A minibinder against ribosomal protein bS6

The starting design was a helical minibinder of 71 residues, modelled with its third helix lying across the beta sheet of small ribosomal subunit protein bS6. All the structures here, and the binding outcomes drawn from them, were computed rather than measured.

The target sequence was: MSFYESVFIVRQDVSLNDIDKIVDDFSKIIKDNNGAIVKKEYWGLRALAYKIGNHKKGHYYLLGLDTTPAVKQELERKMKLNENIIRFLTQKVDSISNEPSPILKNQSTENTPVIDVTAN

The starting binder was: NEEEEDMKKLIKFMKEFAKLNPNFAKRFKKFLKSDDKKEVLKDMYLFAMLSFQGSALFEKFAEVVKRIILQ

The two are predicted to dock like this:
Amino acid sequence: MSFYESVFIVRQDVSLNDIDKIVDDFSKIIKDNNGAIVKKEYWGLRALAYKIGNHKKGHYYLLGLDTTPAVKQELERKMKLNENIIRFLTQKVDSISNEPSPILKNQSTENTPVIDVTAN
Amino acid sequence: NEEEEDMKKLIKFMKEFAKLNPNFAKRFKKFLKSDDKKEVLKDMYLFAMLSFQGSALFEKFAEVVKRIILQ
Repeated sequence: MSFYESVFIVRQDVSLNDIDKIVDDFSKIIKDNNGAIVKKEYWGLRALAYKIGNHKKGHYYLLGLDTTPAVKQELERKMKLNENIIRFLTQKVDSISNEPSPILKNQSTENTPVIDVTAN
Repeated sequence: NEEEEDMKKLIKFMKEFAKLNPNFAKRFKKFLKSDDKKEVLKDMYLFAMLSFQGSALFEKFAEVVKRIILQ
């Protein structure tokens, strides 16, 4: 069992309800194979690295996973097959924080880069 | 041209990320070898978001990425 963070982008024109269904389907793959979803965050509608049709934005979603490499690969296979998923990336991590991701905290318009200076 | 200068800035930022994260360094090598750097940049942006969000370095990197994409 290993920890992974998986970010994926859903087409702008997909409803929030349908995004929830997509997330539930991905979660089921993990849960059915003795894994857990340890974090689930909607990061909102944000700019893409490129246009898809006439859309310049996509829905960014994060899943924190506790699962095996084989199940992670199966999840990625399902993401590739879903026409509503523009792009995804999964990275193995040592741990998954229970705190909300910094991208959600910065939405409050308070962004202080001084915190990162002390981390070096 | 302005896009070339922005790409040089991105490469400088990504070198700093590569020093901090070995998995980012592996992807950065793929980026440098790519014939279509903008296409691979899409993956690099997501990886930097996962690994370095909330840092001042990421915020500066993200601003330049958005400038290249929205032009």

From helix 3, binder L46, F47, M49 and L50 covered a largely hydrophobic patch that included target V7, I9, W43, Y60 and L89. Binder E39 and D43 formed salt bridges with target R87, while binder K42 lay against target Y50 and, despite the shared charge, R87. Around the edges, binder R27 on helix 2 met target L89, binder Q53 in a loop met target P102 and I103, and binder I69 on helix 4 met target A49. Each variant was made from the best design so far, called the baseline, and compared with it.

The first variant was N23->D/D43->E/L46->Y. Binder N23 had grazed target Q91, D43 had paired with target R87, and L46 had sat among target V7, I9, R87, F88 and L89. The variant was predicted to bind worse and was dropped. It could not be placed reliably on the target, so there were no new contacts to read. Tyrosine may have been too large and polar for the leucine's site, but any of the three substitutions could have contributed.

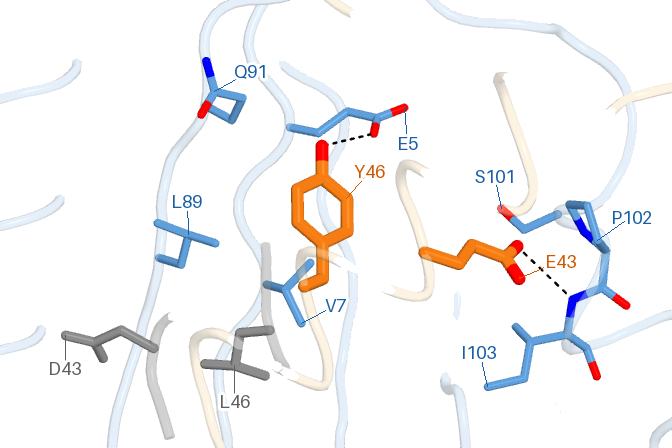
Binder L46->Y and D43->E are shown with target V7, L89 and Q91, with old side chains in gray, new ones in orange and target residues in blue. Only one of the repeated predictions is pictured each time, with dashes for its possible hydrogen bonds; a bond that most other predictions lack is treated as absent in the text.

S51->R changed a helix 3 serine that had no consistent contact with the target. Predicted affinity went up, and this became the baseline. The arginine formed a salt bridge with target E5, and neighbouring binder L50 also came to rest against that glutamate. The long, positive side chain probably reached a charge that serine could not use.

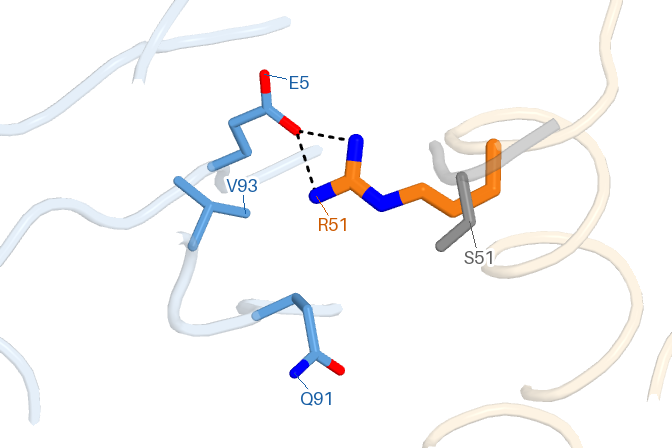
Binder S51->R is shown with target E5, Q91 and V93.

K66->W replaced a helix 4 lysine that only brushed target A49. Taken on its own, it appeared to disfavor predicted binding strongly, and it was not kept. The modelling found no dependable placement for this variant. A rigid indole may not have fitted where a flexible chain had lain beside the target loop, though no contacts were available to confirm that.

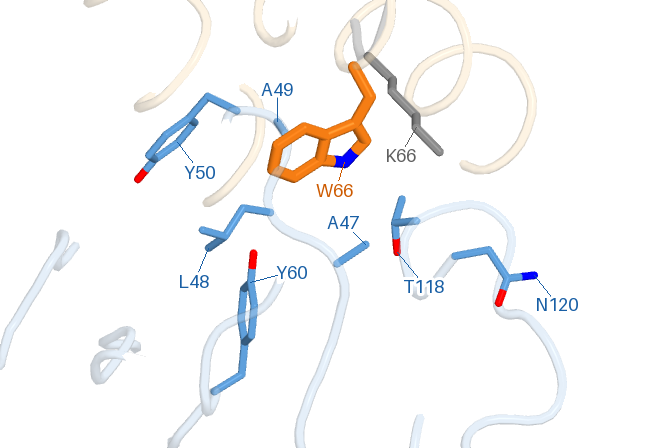
Binder K66->W, laid onto the earlier design's pose, is shown with target L48, A49, Y50 and Y60.

R27->Y altered a helix 2 arginine that, in this baseline, made only glancing contact with target L89 and Q91. Modelled engagement remained about steady, and the baseline kept its arginine. The tyrosine lay against L89 and hydrogen bonded to Q91. Both were chemically sensible contacts, but they brought no evident advantage.

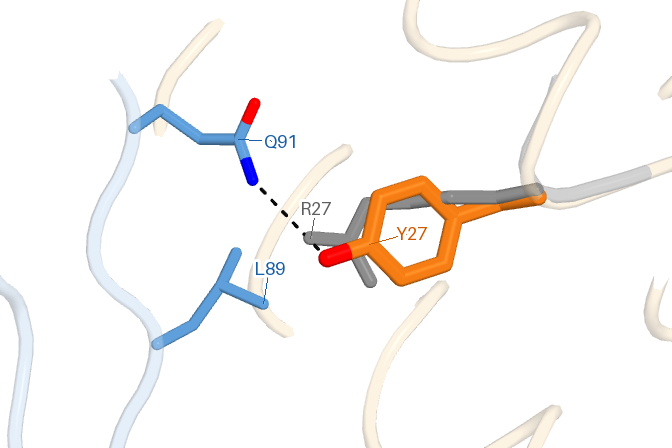
Binder R27->Y is shown with target L89 and Q91.

G54->F put a ring on a loop glycine that had no regular partner on the target. It left the design a weaker predicted binder and was set aside. The phenylalanine reached target P102, but binder L70 lost its contact with target A49. The loop may have needed glycine's backbone freedom to keep the following helix in position.

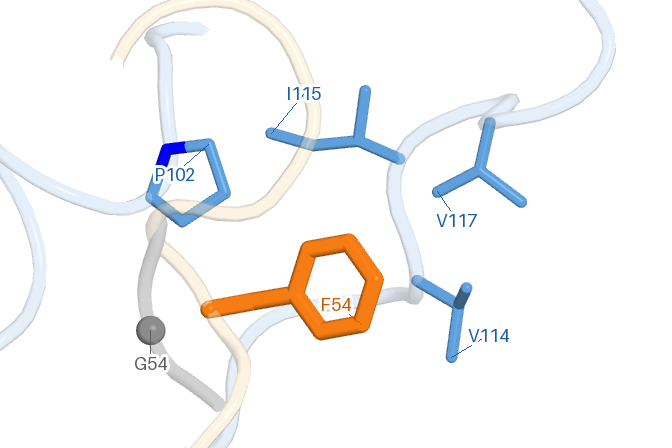
Binder G54->F is shown with target P102, V114, I115 and V117.

Q53->Y changed the adjacent loop residue, which had rested on target P102 and I103 and hydrogen bonded to the I103 backbone. Against the baseline, the prediction came out better, and the substitution was carried forward. Tyrosine kept the packing and exchanged the backbone bond for a hydrogen bond to target R46. The binder also shifted: its N23 bonded to the backbone of target K92, and its R27 engaged target L89 and Q91, while its L46 and M49 left target F88 and W43, respectively. A ring with a polar tip seemed to suit this mixed surface, although some of the benefit may have come from the new seating.

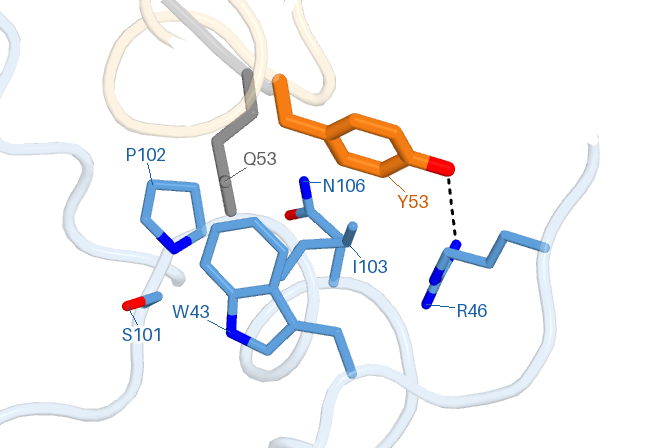
Binder Q53->Y is shown with target R46, P102, I103 and N106.

E39->D shortened one of the binder acids paired with target R87. The variant was predicted to bind about as well, and glutamate stayed. Aspartate made the same salt bridge, which suggested that charge mattered more here than reach.

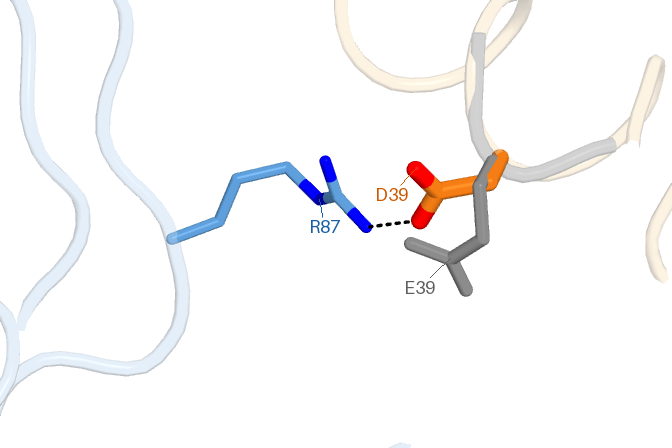
Binder E39->D is shown with target R87.

L70->N replaced a helix 4 leucine that by then leaned on target Y50. Computed affinity rose, and the variant became the baseline. Asparagine held on to Y50 and added a hydrogen bond to the backbone of target A49. Its amide probably helped by satisfying a polar group on the target loop, something leucine's side chain could not do.

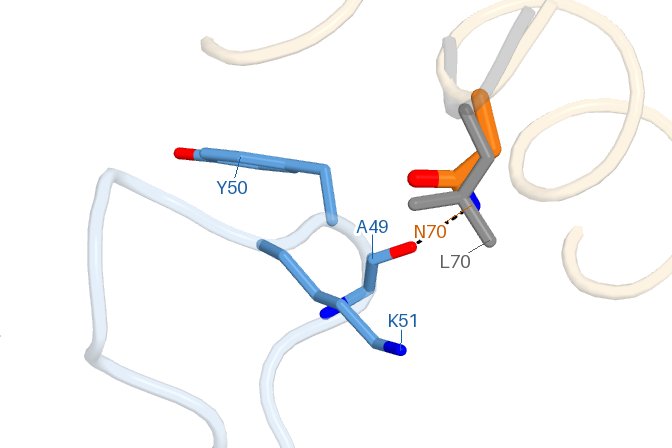
Binder L70->N is shown with target A49, Y50 and K51.

R51->M exchanged the arginine paired with target E5 for a long, neutral side chain. By itself, the substitution appeared to weigh heavily against binding in the model, so arginine was retained. Methionine found no lasting partner, and a new contact between binder M49 and target I103 did not compensate. Together with the original serine, this suggested that the position needed positive charge as well as length.

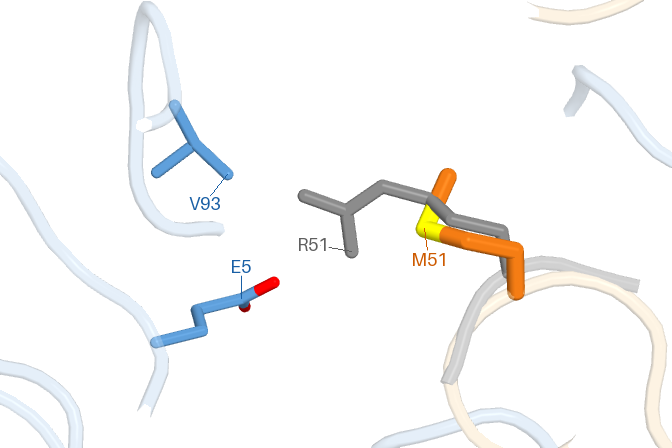
Binder R51->M is shown with target E5 and V93.

Y45->V cut back a helix 3 tyrosine that lay against target A49. Predicted engagement faded sharply, and the variant was dropped. Valine scarcely reached A49, binder N70 came off target Y50, and binder N23 lost a hydrogen bond to target Q91. The large ring had probably helped seat the binder against the target loop, and beta-branched valine may also have suited the helix poorly.

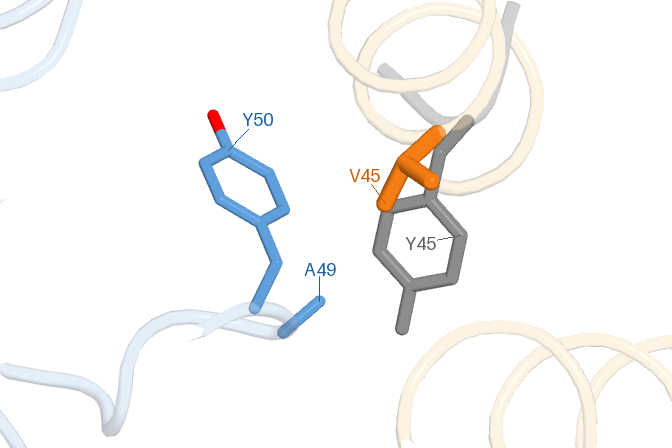
Binder Y45->V is shown with target A49 and Y50.

G54->Y changed the loop glycine, which in this baseline just skimmed target N106. It left a much weaker predicted binder, and glycine stayed. The tyrosine settled on target P102, and the binder moved on the target. Both aromatic residues tried here had thus gained that proline contact and still lost ground, consistent with a loop that needed a small or flexible residue.

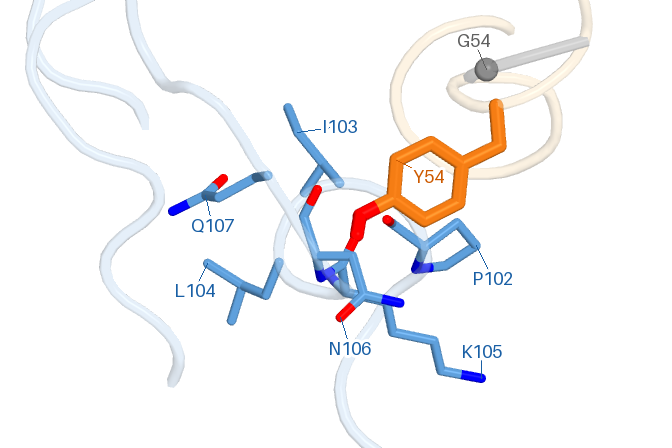
Binder G54->Y is shown with target P102, I103 and N106.

L50->I moved the branch point of a helix 3 leucine nestled against target E5, W43 and L62. Compared with the baseline, it fared worse in the prediction and was not kept. Isoleucine touched target V7 and W43 but gave up E5 and L62. Elsewhere, the backbone of binder E39 gained a hydrogen bond to target R87, and binder N23 lost its bond to target Q91. Since the two side chains were equal in size, shape was the likely cause.

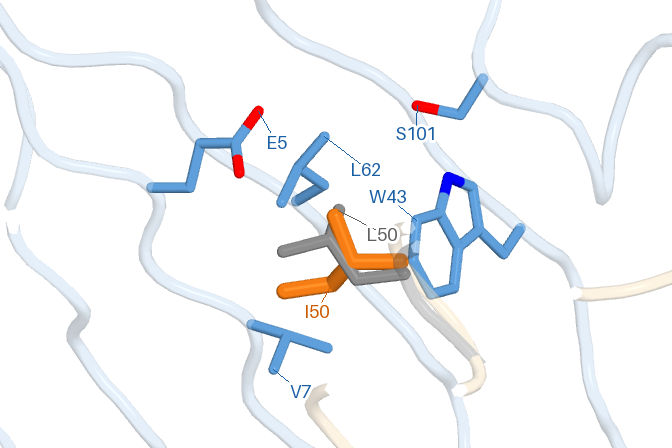
Binder L50->I is shown with target E5, V7, W43 and L62.

L50->A trimmed the same leucine, with its contacts to target E5, W43 and L62, to a methyl group. This variant was predicted to bind far worse, and leucine remained. Alanine only grazed target V7, W43 and P102, and the bond from binder N23 to target Q91 was again lost. The site apparently needed filling, and losing the bulk cost more than reshaping it.

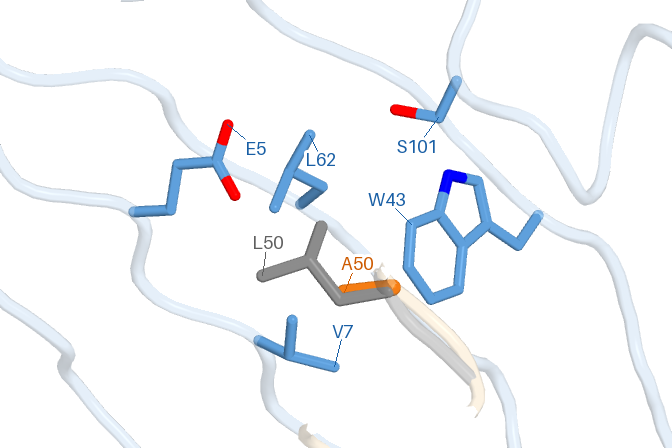
Binder L50->A is shown with target E5, V7, W43 and L62.

E39->Y/L46->M/F47->S changed three residues of helix 3. Binder E39 had paired with target R87, L46 had contacted target V7, I9, Y60, R87 and L89, and F47 had covered target L89 and Q91. Predicted affinity fell steeply, and the baseline stood. Tyrosine lost the salt bridge and serine hardly reached the phenylalanine's partners, whereas methionine kept all of leucine's except Y60. Binder N23 also lost its hold on target Q91 and K92, though binder M49 picked up target I103. The missing charge and ring were plausible causes, but neither was tested alone.

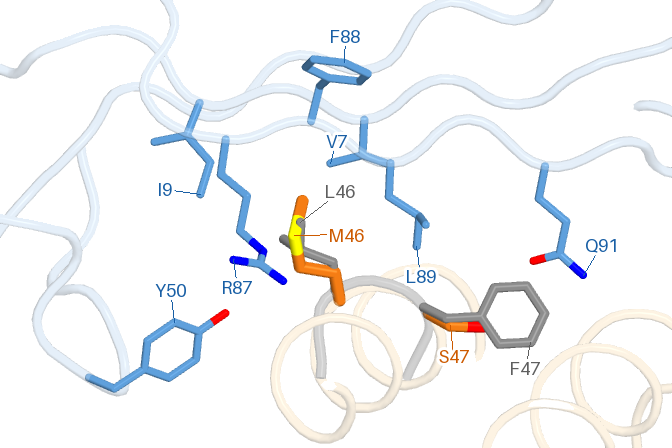
Binder L46->M and F47->S are shown with target V7, I9, R87, L89 and Q91.

F47->Y/K66->R/I69->L changed the phenylalanine over target L89 and Q91, the lysine now resting on target A49, and the isoleucine now on target Y50. Taken together, the substitutions appeared to favor predicted binding, and all three entered the baseline. Each new side chain kept its predecessor's partners, and the backbone of binder E39 gained a hydrogen bond to target R87. These conservative changes may have refined the fit, but the contacts did not show which one mattered.

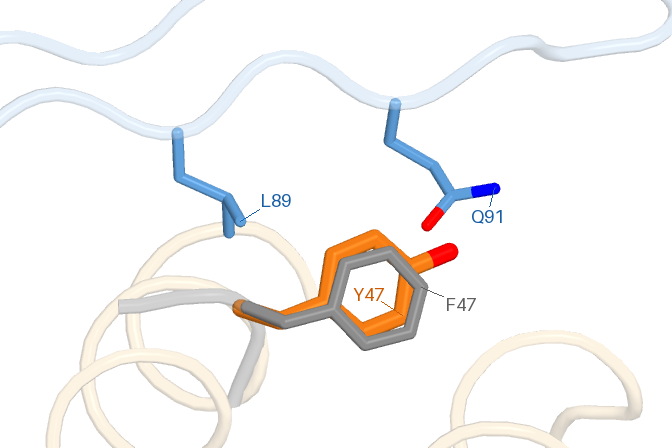
Binder F47->Y is shown with target L89 and Q91.

L46->V/R51->I/R66->L replaced the leucine on target I9, Y60, R87 and L89, the arginine paired with target E5, and the arginine on target A49. Modelled engagement weakened greatly, and the variant was discarded. Valine reached only target V7 and L89, isoleucine merely brushed target P102, and the new leucine kept A49. Binder M49 gained target W43 and I103, and binder N70 bonded to the backbone of target K51, without making up the difference. Losing the E5 salt bridge had already been costly alone, and the smaller residue at binder position 46 may have added to that.

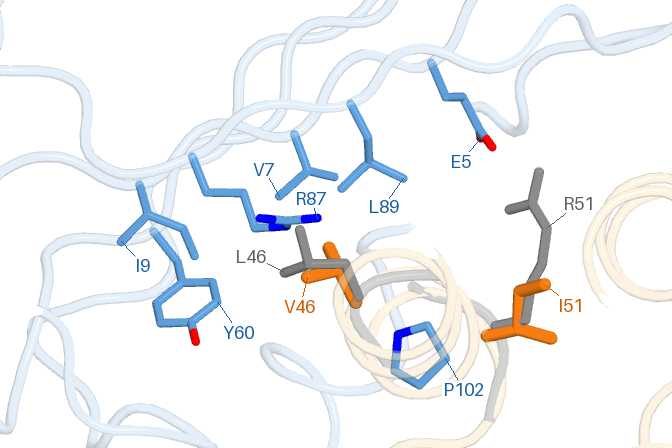
Binder L46->V and R51->I are shown with target E5, V7, I9, Y60, L89 and P102.

M49->V shortened a helix 3 methionine that rested on target Y60. It left the design a weaker binder by prediction, so methionine was kept. Valine contacted target W43 instead of Y60. The longer, more flexible methionine probably reached Y60 more easily and sat more comfortably in the helix.

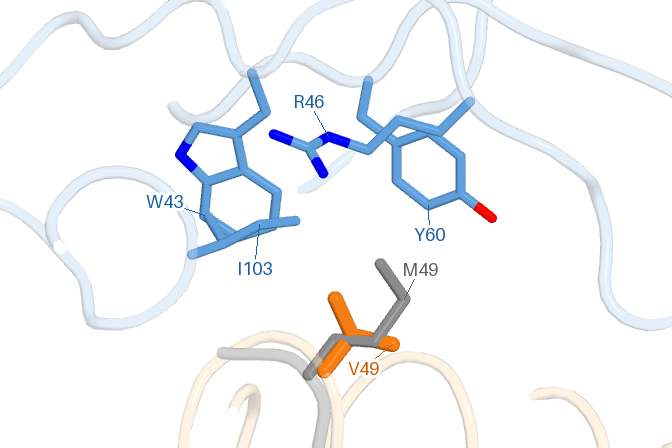
Binder M49->V is shown with target W43, R46, Y60 and I103.

The best design of the series was therefore F47->Y/S51->R/Q53->Y/K66->R/I69->L/L70->N. It was predicted to bind far better than the start, and its interface was modelled with confidence.

Its sequence was: NEEEEDMKKLIKFMKEFAKLNPNFAKRFKKFLKSDDKKEVLKDMYLYAMLRFYGSALFEKFAEVVRRILNQ

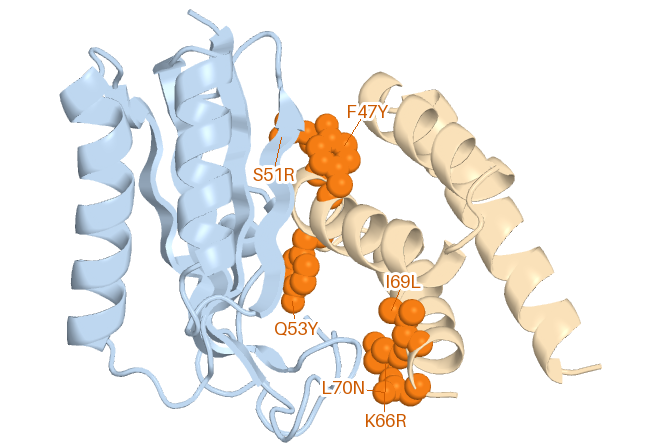
The whole final complex is shown with the target in pale blue, the binder in pale orange and the side chains that differ from the start as orange spheres.

Against this target, the predictions favored a helix that laid well-fitted hydrophobic side chains on the sheet and met a charge on either side. In the middle, that meant leucine at binder position 50 against target V7, W43 and L62, and methionine at 49 against target Y60. Leucine at 46 and an aromatic ring at 47 covered target L89, although those positions were only changed in combinations. On one side, target R87 paired with acids at binder positions 39 and 43, and either acid served at 39. On the other, target E5 was best met by arginine at binder position 51.

Around the rim, the predictions favored side chains that could both pack and hydrogen bond: binder Y53 by target R46, P102 and I103, and binder N70 by target A49 and Y50. Binder Y45, R66 and L69 supported that same A49 and Y50 loop, while binder N23 and R27 bonded to target Q91, with tyrosine doing about as well at 27. The changes to avoid in the binder were removing the charge at 51, shrinking or beta-branching the side chains at 45, 49 and 50, putting tryptophan at 66, and replacing the glycine at 54 with an aromatic ring.